Q: The target is a bacterial MmcQ/YjbR family DNA-binding protein: MNLEKIREYCLAKKGVEESFPFDETTLVFKVMGKIFALIDIEERRSINLKCEPELALELRARYPDMVLPGWHMNKKHWNRYTL

The starting nanobody, numbered sequentially along its chain, is: EVQLVESGGGLVQAGDSLRLSCTASGRLSKYSTLAWFRQAPGKEREFVSVITWIGGTSDYADSVRGRFSISADSAKNTVYLQMNSLKPEDTAVYYCAVSDYFNDDPDIEASDMDHWGQGTQVTVSS

Predicted starting complex, target first:
């Protein structure tokens, strides 16, 4: 899945906004003022997604090579997915 | 290393307002999360409110939602907790804390925080 398809998928959700709040390369998607996804648009090696805490742990345990704790994001609600 | 200093606590009557301040010494990361916790005598420390340093996204414990408001002043390296319509149940030591990880959710726990202030006492008499 490429960056444009990821972006299109996120923006198709109702009420989603995109921005660069942390730096020039970290694209962030928000809904109702809260972040649910972020990706580095230059590196494009992974995407961070907000996840239910129990599912986040389950996915990291089940797919330890592909699903990692979120980067700079709290590890309870965030996983990082290798692209 | 970041140090946090709380101020603004005191003795007030039920229905009054207070504004707490938390000033950080040193530089806060763009991913930093600041939060207020409180601890009443004989109870565990409980979450009150959270704000993200960048973006200013905030959330609240249900017990204070609608009465308390958290805000940040980046120029002063300071976070505020405006406490309105105070109740005797709000009596506690209020702690400011910071996490190096971004968190905009209200289920944040004390164990998630990396640095703590020394606390400021708030006492609400009936």
């Amino acid at each position: 899945m490429n960056l444009e398809k990821i972006r299109e998928y996120c923006l198709a959700k109702k009420g989603v906004e995109e921005s660069f709040p942390f730096d020039e390369t970290t694209l962030v998607f928000k809904v109702m003022g809260k972040i649910f996804a972020l990706i580095d648009i230059e590196e494009r090696r992974s995407i961070n997604l907000k996840c239910e805490p129990e599912l986040a742990l389950e996915l990291r345990a089940r797919y330890p090579d592909m699903v990692l704790p979120g980067w700079h994001m709290n590890k309870k609600h965030w996983n990082r997915y290798t692209l | 290393e970041v140090q946090l200093v709380e101020s603004g606590g005191g003795l007030v009557q039920a229905g009054d307002s207070l504004r707490l301040s938390c000033t950080a010494s040193g530089r806060l990361s763009k991913y930093s999360t600041l939060a207020w916790f409180r601890q009443a005598p004989g109870k565990e420390r409980e979450f009150v409110s959270v704000i993200t340093w960048i973006g200013g996204t905030s959330d609240y414990a249900d017990s204070v939602r609608g009465r308390f408001s958290i805000s940040a002043d980046s120029a002063k390296n300071t976070v505020y907790l405006q406490m309105n319509s105070l109740k005797p149940e709000d009596t506690a030591v209020y702690y400011c804390a910071v996490s190096d990880y971004f968190n905009d959710d209200p289920d944040i726990e004390a164990s998630d925080m990396d640095h703590w202030g020394q606390g400021t006492q708030v006492t609400v008499s009936s």

A: All structures and binding effects here are computed predictions, not measurements.

Q: Is changing the binder's Tyr31 to Phe and Asp105 to Thr harmful or helpful?

A: Very harmful, the prediction suggests. Tyr31 in CDR1 rests against target Phe22 and His72, while Asp105 in CDR3 forms a salt bridge with target Lys50 and touches His77. The mutant sheds a hydroxyl and a negative charge, but has no reliable pose to show which matters. The starting design remains the incumbent.

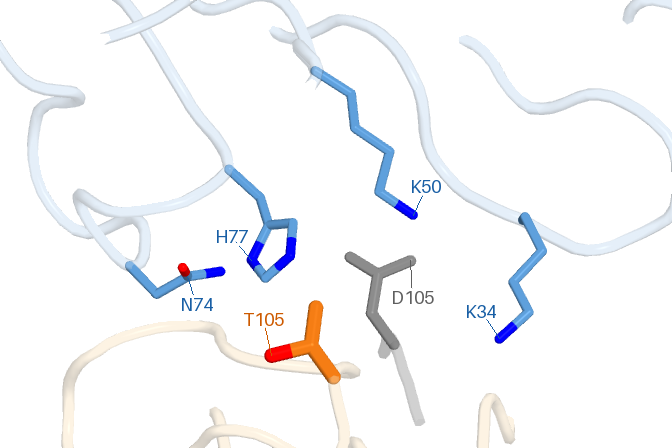
Asp105 to Thr, with the old side chain gray, the new one orange, and target Lys34, Lys50, Asn74 and His77 blue. Each close-up shows one of several predicted models, with close polar atoms joined by dashes; the description keeps to bonds found in a majority of the models.

Q: Is the mutant with Asp104 to Trp and Asp107 to Val predicted to be the better binder?

A: No, predicted far worse, and it is dropped. In CDR3, Asp104 pairs with target Lys50 and hydrogen-bonds to Lys34 and Ile35, while Asp107 hydrogen-bonds to target Lys76 and His77. The mutant cannot be placed confidently, but hydrophobic side chains probably suit this basic patch poorly.

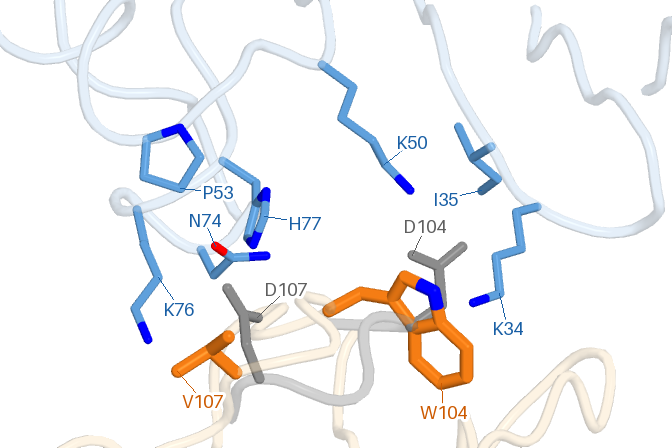
Asp104 to Trp and Asp107 to Val, overlaid on the incumbent's pose near target Lys34, Lys50, Lys76 and His77.

Q: Do Asn103 to Leu and Asp105 to Lys improve affinity?

A: No, predicted affinity drops sharply, and the incumbent stays. Binder Asn103 lies against target Asn74, and leucine removes its polar amide. Lys105 puts a positive charge where an acid pairs with target Lys50. Repulsion is plausible, though the new contacts are uncertain.

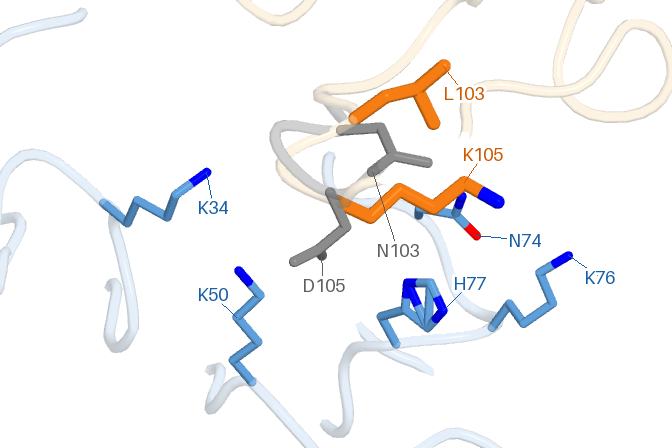
Asp105 to Lys and Asn103 to Leu, near target Lys50, Asn74 and His77.

Q: Relative to the incumbent, is the mutant with Lys30 to Val and Tyr31 to Trp tighter or looser?

A: Tighter, as modelled, and it becomes the incumbent. In CDR1, Val30 gives up lysine's salt bridge with target Asp23 but still touches Phe22. Trp31 keeps tyrosine's contacts with target Phe22 and His72 and also reaches Trp71 and Met73. Elsewhere, binder Asp104 loses its hydrogen bond to the backbone of target Ile35. Broader nonpolar packing may outweigh these losses, although the gain belongs to the pair.

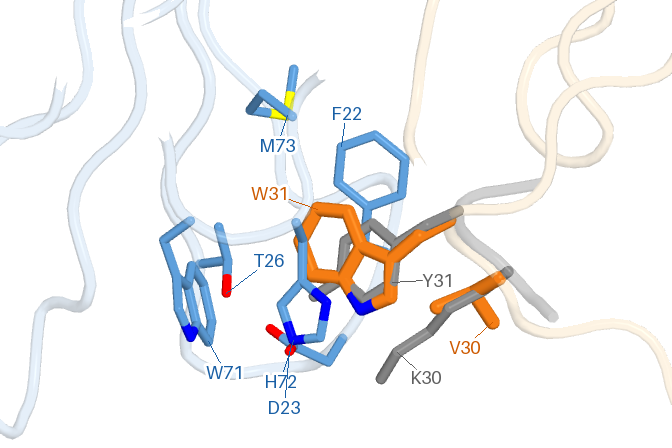
Tyr31 to Trp and Lys30 to Val, with target Phe22, Asp23, Trp71, His72 and Met73.

Q: Explain briefly how Val30 to Tyr and Asp105 to Glu change binding.

A: They erode predicted binding, so neither is kept. Tyr30 still touches target Phe22, and Glu105 still meets target Lys50 and His77. Both side chains are larger, but the unchanged contacts do not explain the decline.

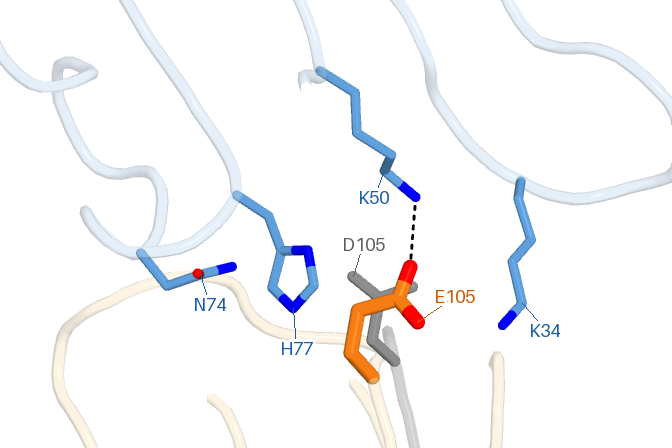
Asp105 to Glu, beside target Lys34, Lys50 and His77.

Q: Is changing Phe102 to Tyr and Asp112 to Gln harmful or helpful?

A: Helpful, by prediction, and both CDR3 substitutions join the incumbent. Like phenylalanine, Tyr102 nestles against target Phe22, Ile35 and Met73, with its backbone hydrogen-bonded to His72 and Asn74. Gln112 trades a salt bridge with target Lys76 for simple packing. Binder Glu109 now also leans on that lysine, and binder Asp104 regains its bond to target Ile35. The loop may settle better, but neither substitution can be credited alone.

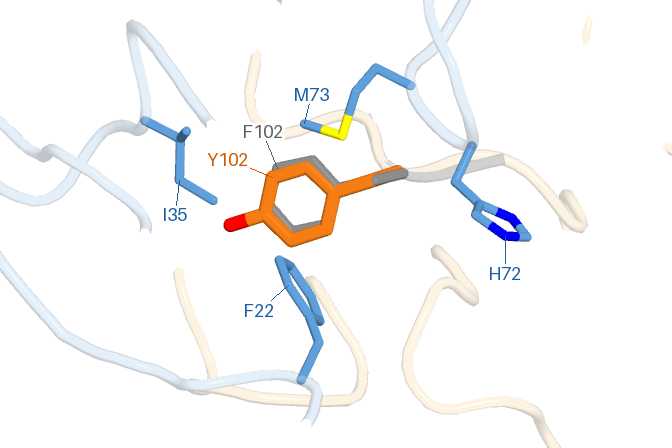
Phe102 to Tyr, among target Phe22, Ile35, His72 and Met73.

Q: Is the mutant with Gly55 to Leu and Tyr101 to Arg predicted to bind better?

A: Yes, predicted better, making it the incumbent. Gly55 in CDR2 has no stable contact, whereas leucine reaches target Pro21 and Ile35, as binder Ile54 lets go of Pro21. In CDR3, Arg101 retains tyrosine's packing against target His72, Met73 and Asn74 and adds hydrogen bonds to the backbone of Gly70 and Met73. It loses a hydrogen bond to target Lys75 and instead lies against that like-charged residue. The added packing and backbone bonds presumably outweigh any repulsion.

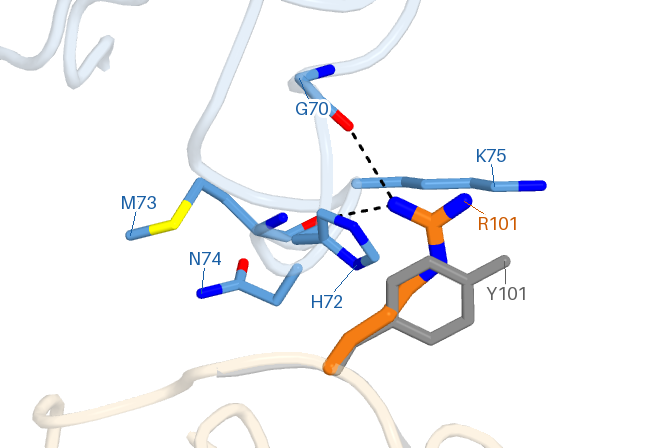
Tyr101 to Arg, with target Gly70, His72, Met73, Asn74 and Lys75.

Q: Do Asp105 to Pro and Asp107 to Arg improve affinity?

A: No, computed affinity falls steeply, and both are discarded. In the incumbent, these aspartates form salt bridges with target Lys50 and Lys76 respectively, and both touch His77. No dependable pose emerges for the mutant. Proline removes a charge and may distort the loop, while arginine may repel the lysines.

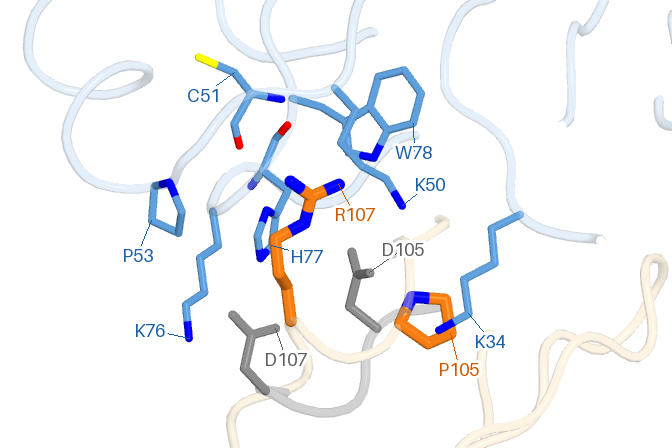
Asp107 to Arg and Asp105 to Pro, overlaid on the incumbent's pose near target Lys50, Lys76 and His77.

Q: Against the incumbent, is the mutant with Tyr102 to Val and Asp105 to Thr tighter or looser?

A: Much looser in the prediction, so the incumbent holds. Valine is probably too short to replace the ring against target Phe22, Ile35 and Met73, and threonine cannot form a salt bridge with target Lys50. The mutant's placement is uncertain, and either loss could dominate.

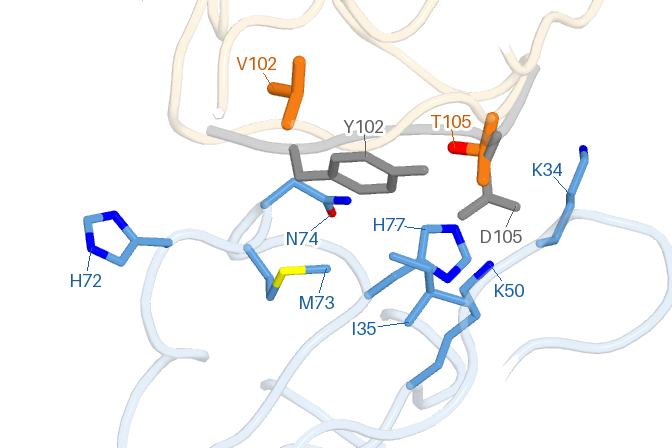
Tyr102 to Val and Asp105 to Thr, overlaid on the incumbent's pose near target Ile35, Lys50, Met73 and His77.

Q: How do Val30 to Lys and Thr57 to Asn change binding?

A: They severely erode modelled binding and are not retained. Binder Lys30 recovers its salt bridge with target Asp23. In CDR2, Asn57 keeps threonine's hydrogen bond to the backbone of target Gly33 but loses its packing against Lys34. Binder Leu55 gains contact with target Phe22, yet Trp31 parts from target Trp71, and Asp104 loses its bond to target Ile35. These scattered losses may add up.

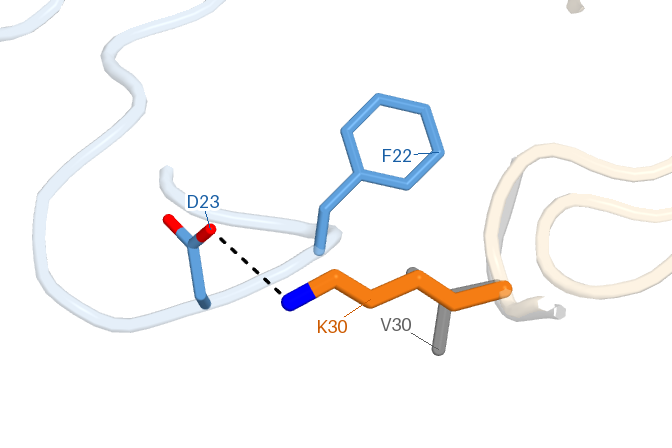
Val30 to Lys, beside target Phe22 and Asp23.

Q: Is changing Trp31 to Tyr and Leu55 to Ala harmful or helpful?

A: Harmful, as predicted here, leaving the incumbent in place. Tyr31 keeps target Phe22 and His72 but no longer reaches Trp71 or Met73. Ala55 loses target Pro21 and Ile35 and only grazes the target's Lys30. Reduced nonpolar contact is the likely cost.

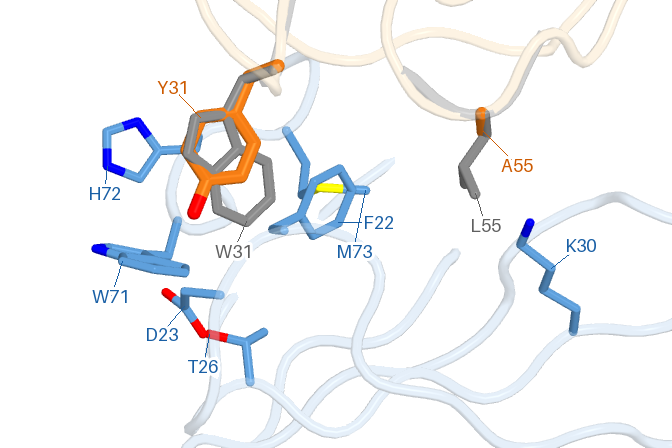
Trp31 to Tyr and Leu55 to Ala, with target Phe22, Lys30, Trp71, His72 and Met73.

Q: Is the mutant with Tyr102 to Asp and Asn103 to Gln predicted to be the better binder?

A: No, predicted far worse, and it is set aside. Aspartate puts a charge where a ring meets the nonpolar target residues Phe22, Ile35 and Met73, and glutamine lengthens the amide beside target Asn74. Burying that charge would probably be costly, but there is no trustworthy pose to confirm it.

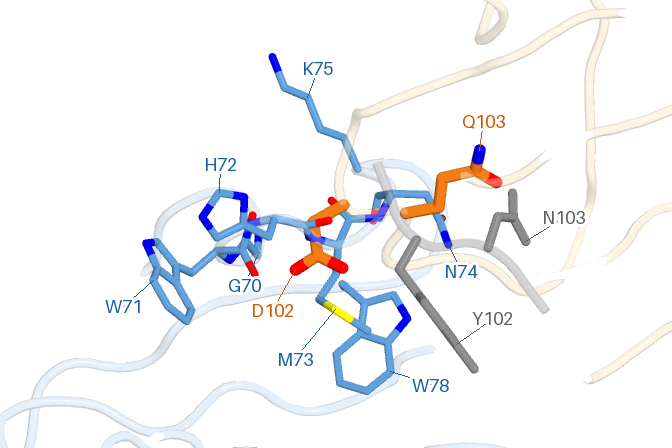
Tyr102 to Asp and Asn103 to Gln, overlaid on the incumbent's pose near target His72, Met73 and Asn74.

Q: Do Val30 to Ile and Trp31 to Ile improve affinity?

A: No, expected affinity drops greatly, so the incumbent stands. Ile30 touches target Phe22 as valine does. Ile31 keeps target Phe22 and His72 but loses Trp71 and Met73, suggesting that hydrophobicity alone cannot replace a broad, flat ring.

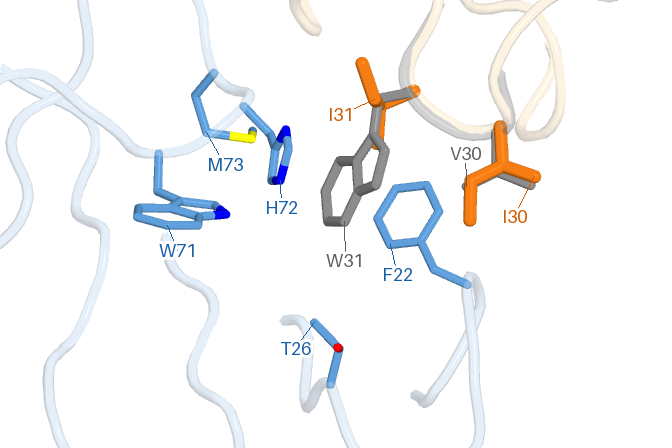
Trp31 to Ile and Val30 to Ile, with target Phe22, Trp71, His72 and Met73.

Q: Is the mutant with Trp31 to His and Asp107 to Glu tighter or looser than the incumbent?

A: Far looser, as computed, and it is not carried forward. His31 still meets target Phe22, Trp71 and His72 but misses Met73. Glu107 keeps aspartate's charge yet loses its steady hold on target Lys76 and His77, although binder Asp105 gains a hydrogen bond to that histidine. Length may matter as well as charge at 107, but the smaller ring could share the blame.

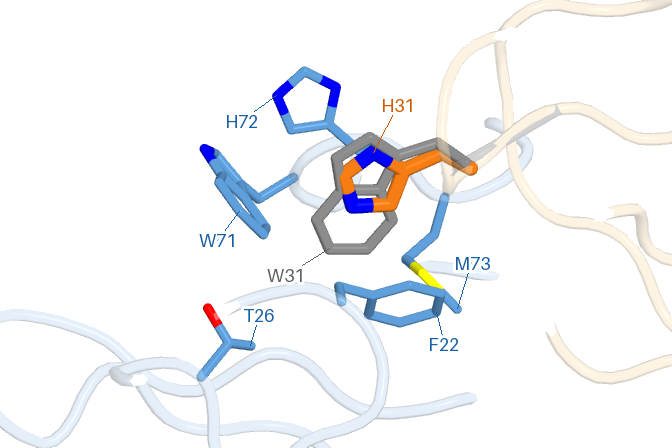
Trp31 to His, with target Phe22, Trp71, His72 and Met73.

Q: How do Val30 to Lys and Trp31 to Tyr change binding?

A: They erode predicted binding, and the incumbent is unchanged. Binder Lys30 pairs with target Asp23 and hydrogen-bonds to the backbone of Phe22, but Tyr31 loses target Trp71 and Met73. The polar gains apparently do not repay the lost packing. The decline is milder than when Lys30 accompanies Asn57, hinting that replacing Thr57 carries its own cost.

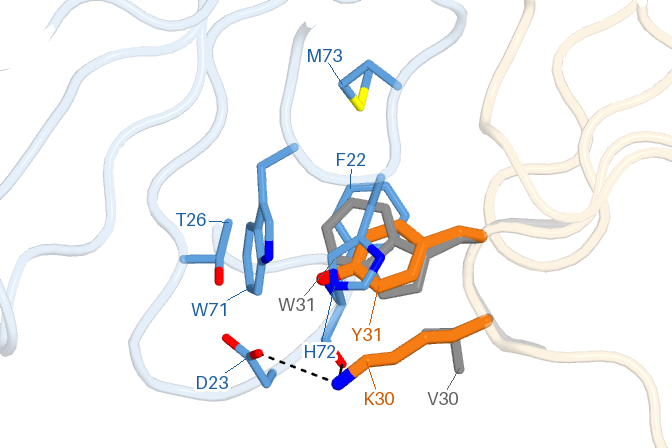
Trp31 to Tyr and Val30 to Lys, with target Phe22, Asp23, Trp71 and Met73.

Q: Is changing Asn103 to Val and Asp104 to Asn harmful or helpful?

A: Very harmful, according to the prediction, and neither is adopted. Valine removes the amide beside target Asn74, and Asn104 keeps roughly aspartate's shape without the charge that pairs with target Lys50. The mutant has no convincing pose, so a lost salt bridge and an altered loop are both possible causes.

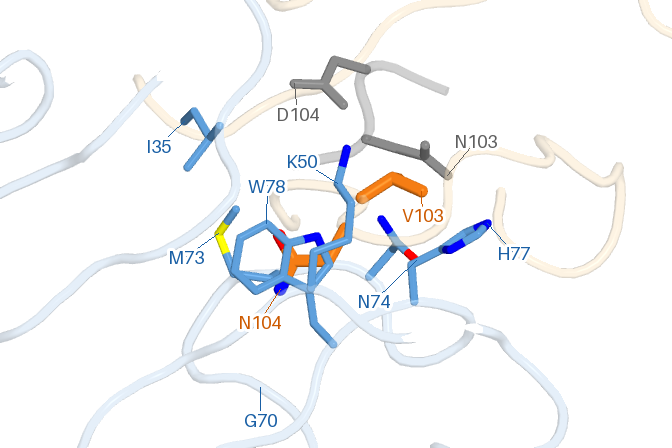
Asp104 to Asn and Asn103 to Val, overlaid on the incumbent's pose near target Ile35, Lys50 and Asn74.

Q: Which design is best overall?

A: The one carrying Lys30 to Val, Tyr31 to Trp, Gly55 to Leu, Tyr101 to Arg, Phe102 to Tyr and Asp112 to Gln. It has a confidently modelled interface and is predicted to bind far better than the start. Its sequence is: EVQLVESGGGLVQAGDSLRLSCTASGRLSVWSTLAWFRQAPGKEREFVSVITWILGTSDYADSVRGRFSISADSAKNTVYLQMNSLKPEDTAVYYCAVSDRYNDDPDIEASQMDHWGQGTQVTVSS

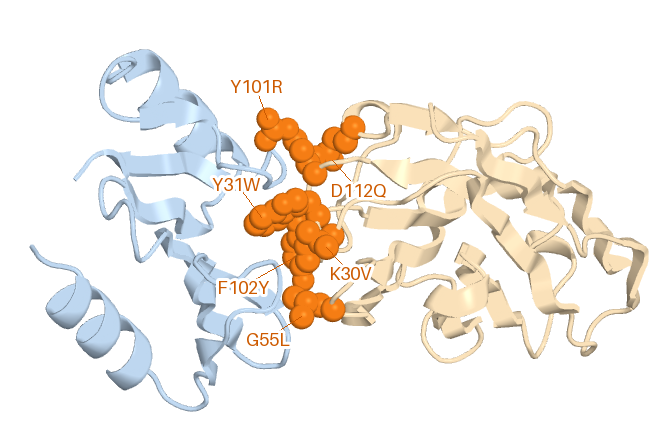
The whole final complex, with the target pale blue, the binder pale orange and side chains that differ from the start as orange spheres.

Q: What does this target want from a binder?

A: Since the substitutions come in pairs, single-position preferences are inferences. The predictions favor broad aromatic packing around target Phe22 and Met73, supplied by binder Trp31 and Tyr102, with compact Val30 alongside and Leu55 covering target Pro21 and Ile35. They also favor designs with Arg101 bonding to the target backbone and Thr57 against target Gly33 and Lys34.

Facing target Lys50, Lys76 and His77, they favor short acids at binder positions 104, 105 and 107, with Asn103 retained, while position 112 can be neutral. They disfavor shrinking the rings at 31 or 102, giving up packing for a salt bridge to target Asp23, and neutralizing, reversing or lengthening those aspartates.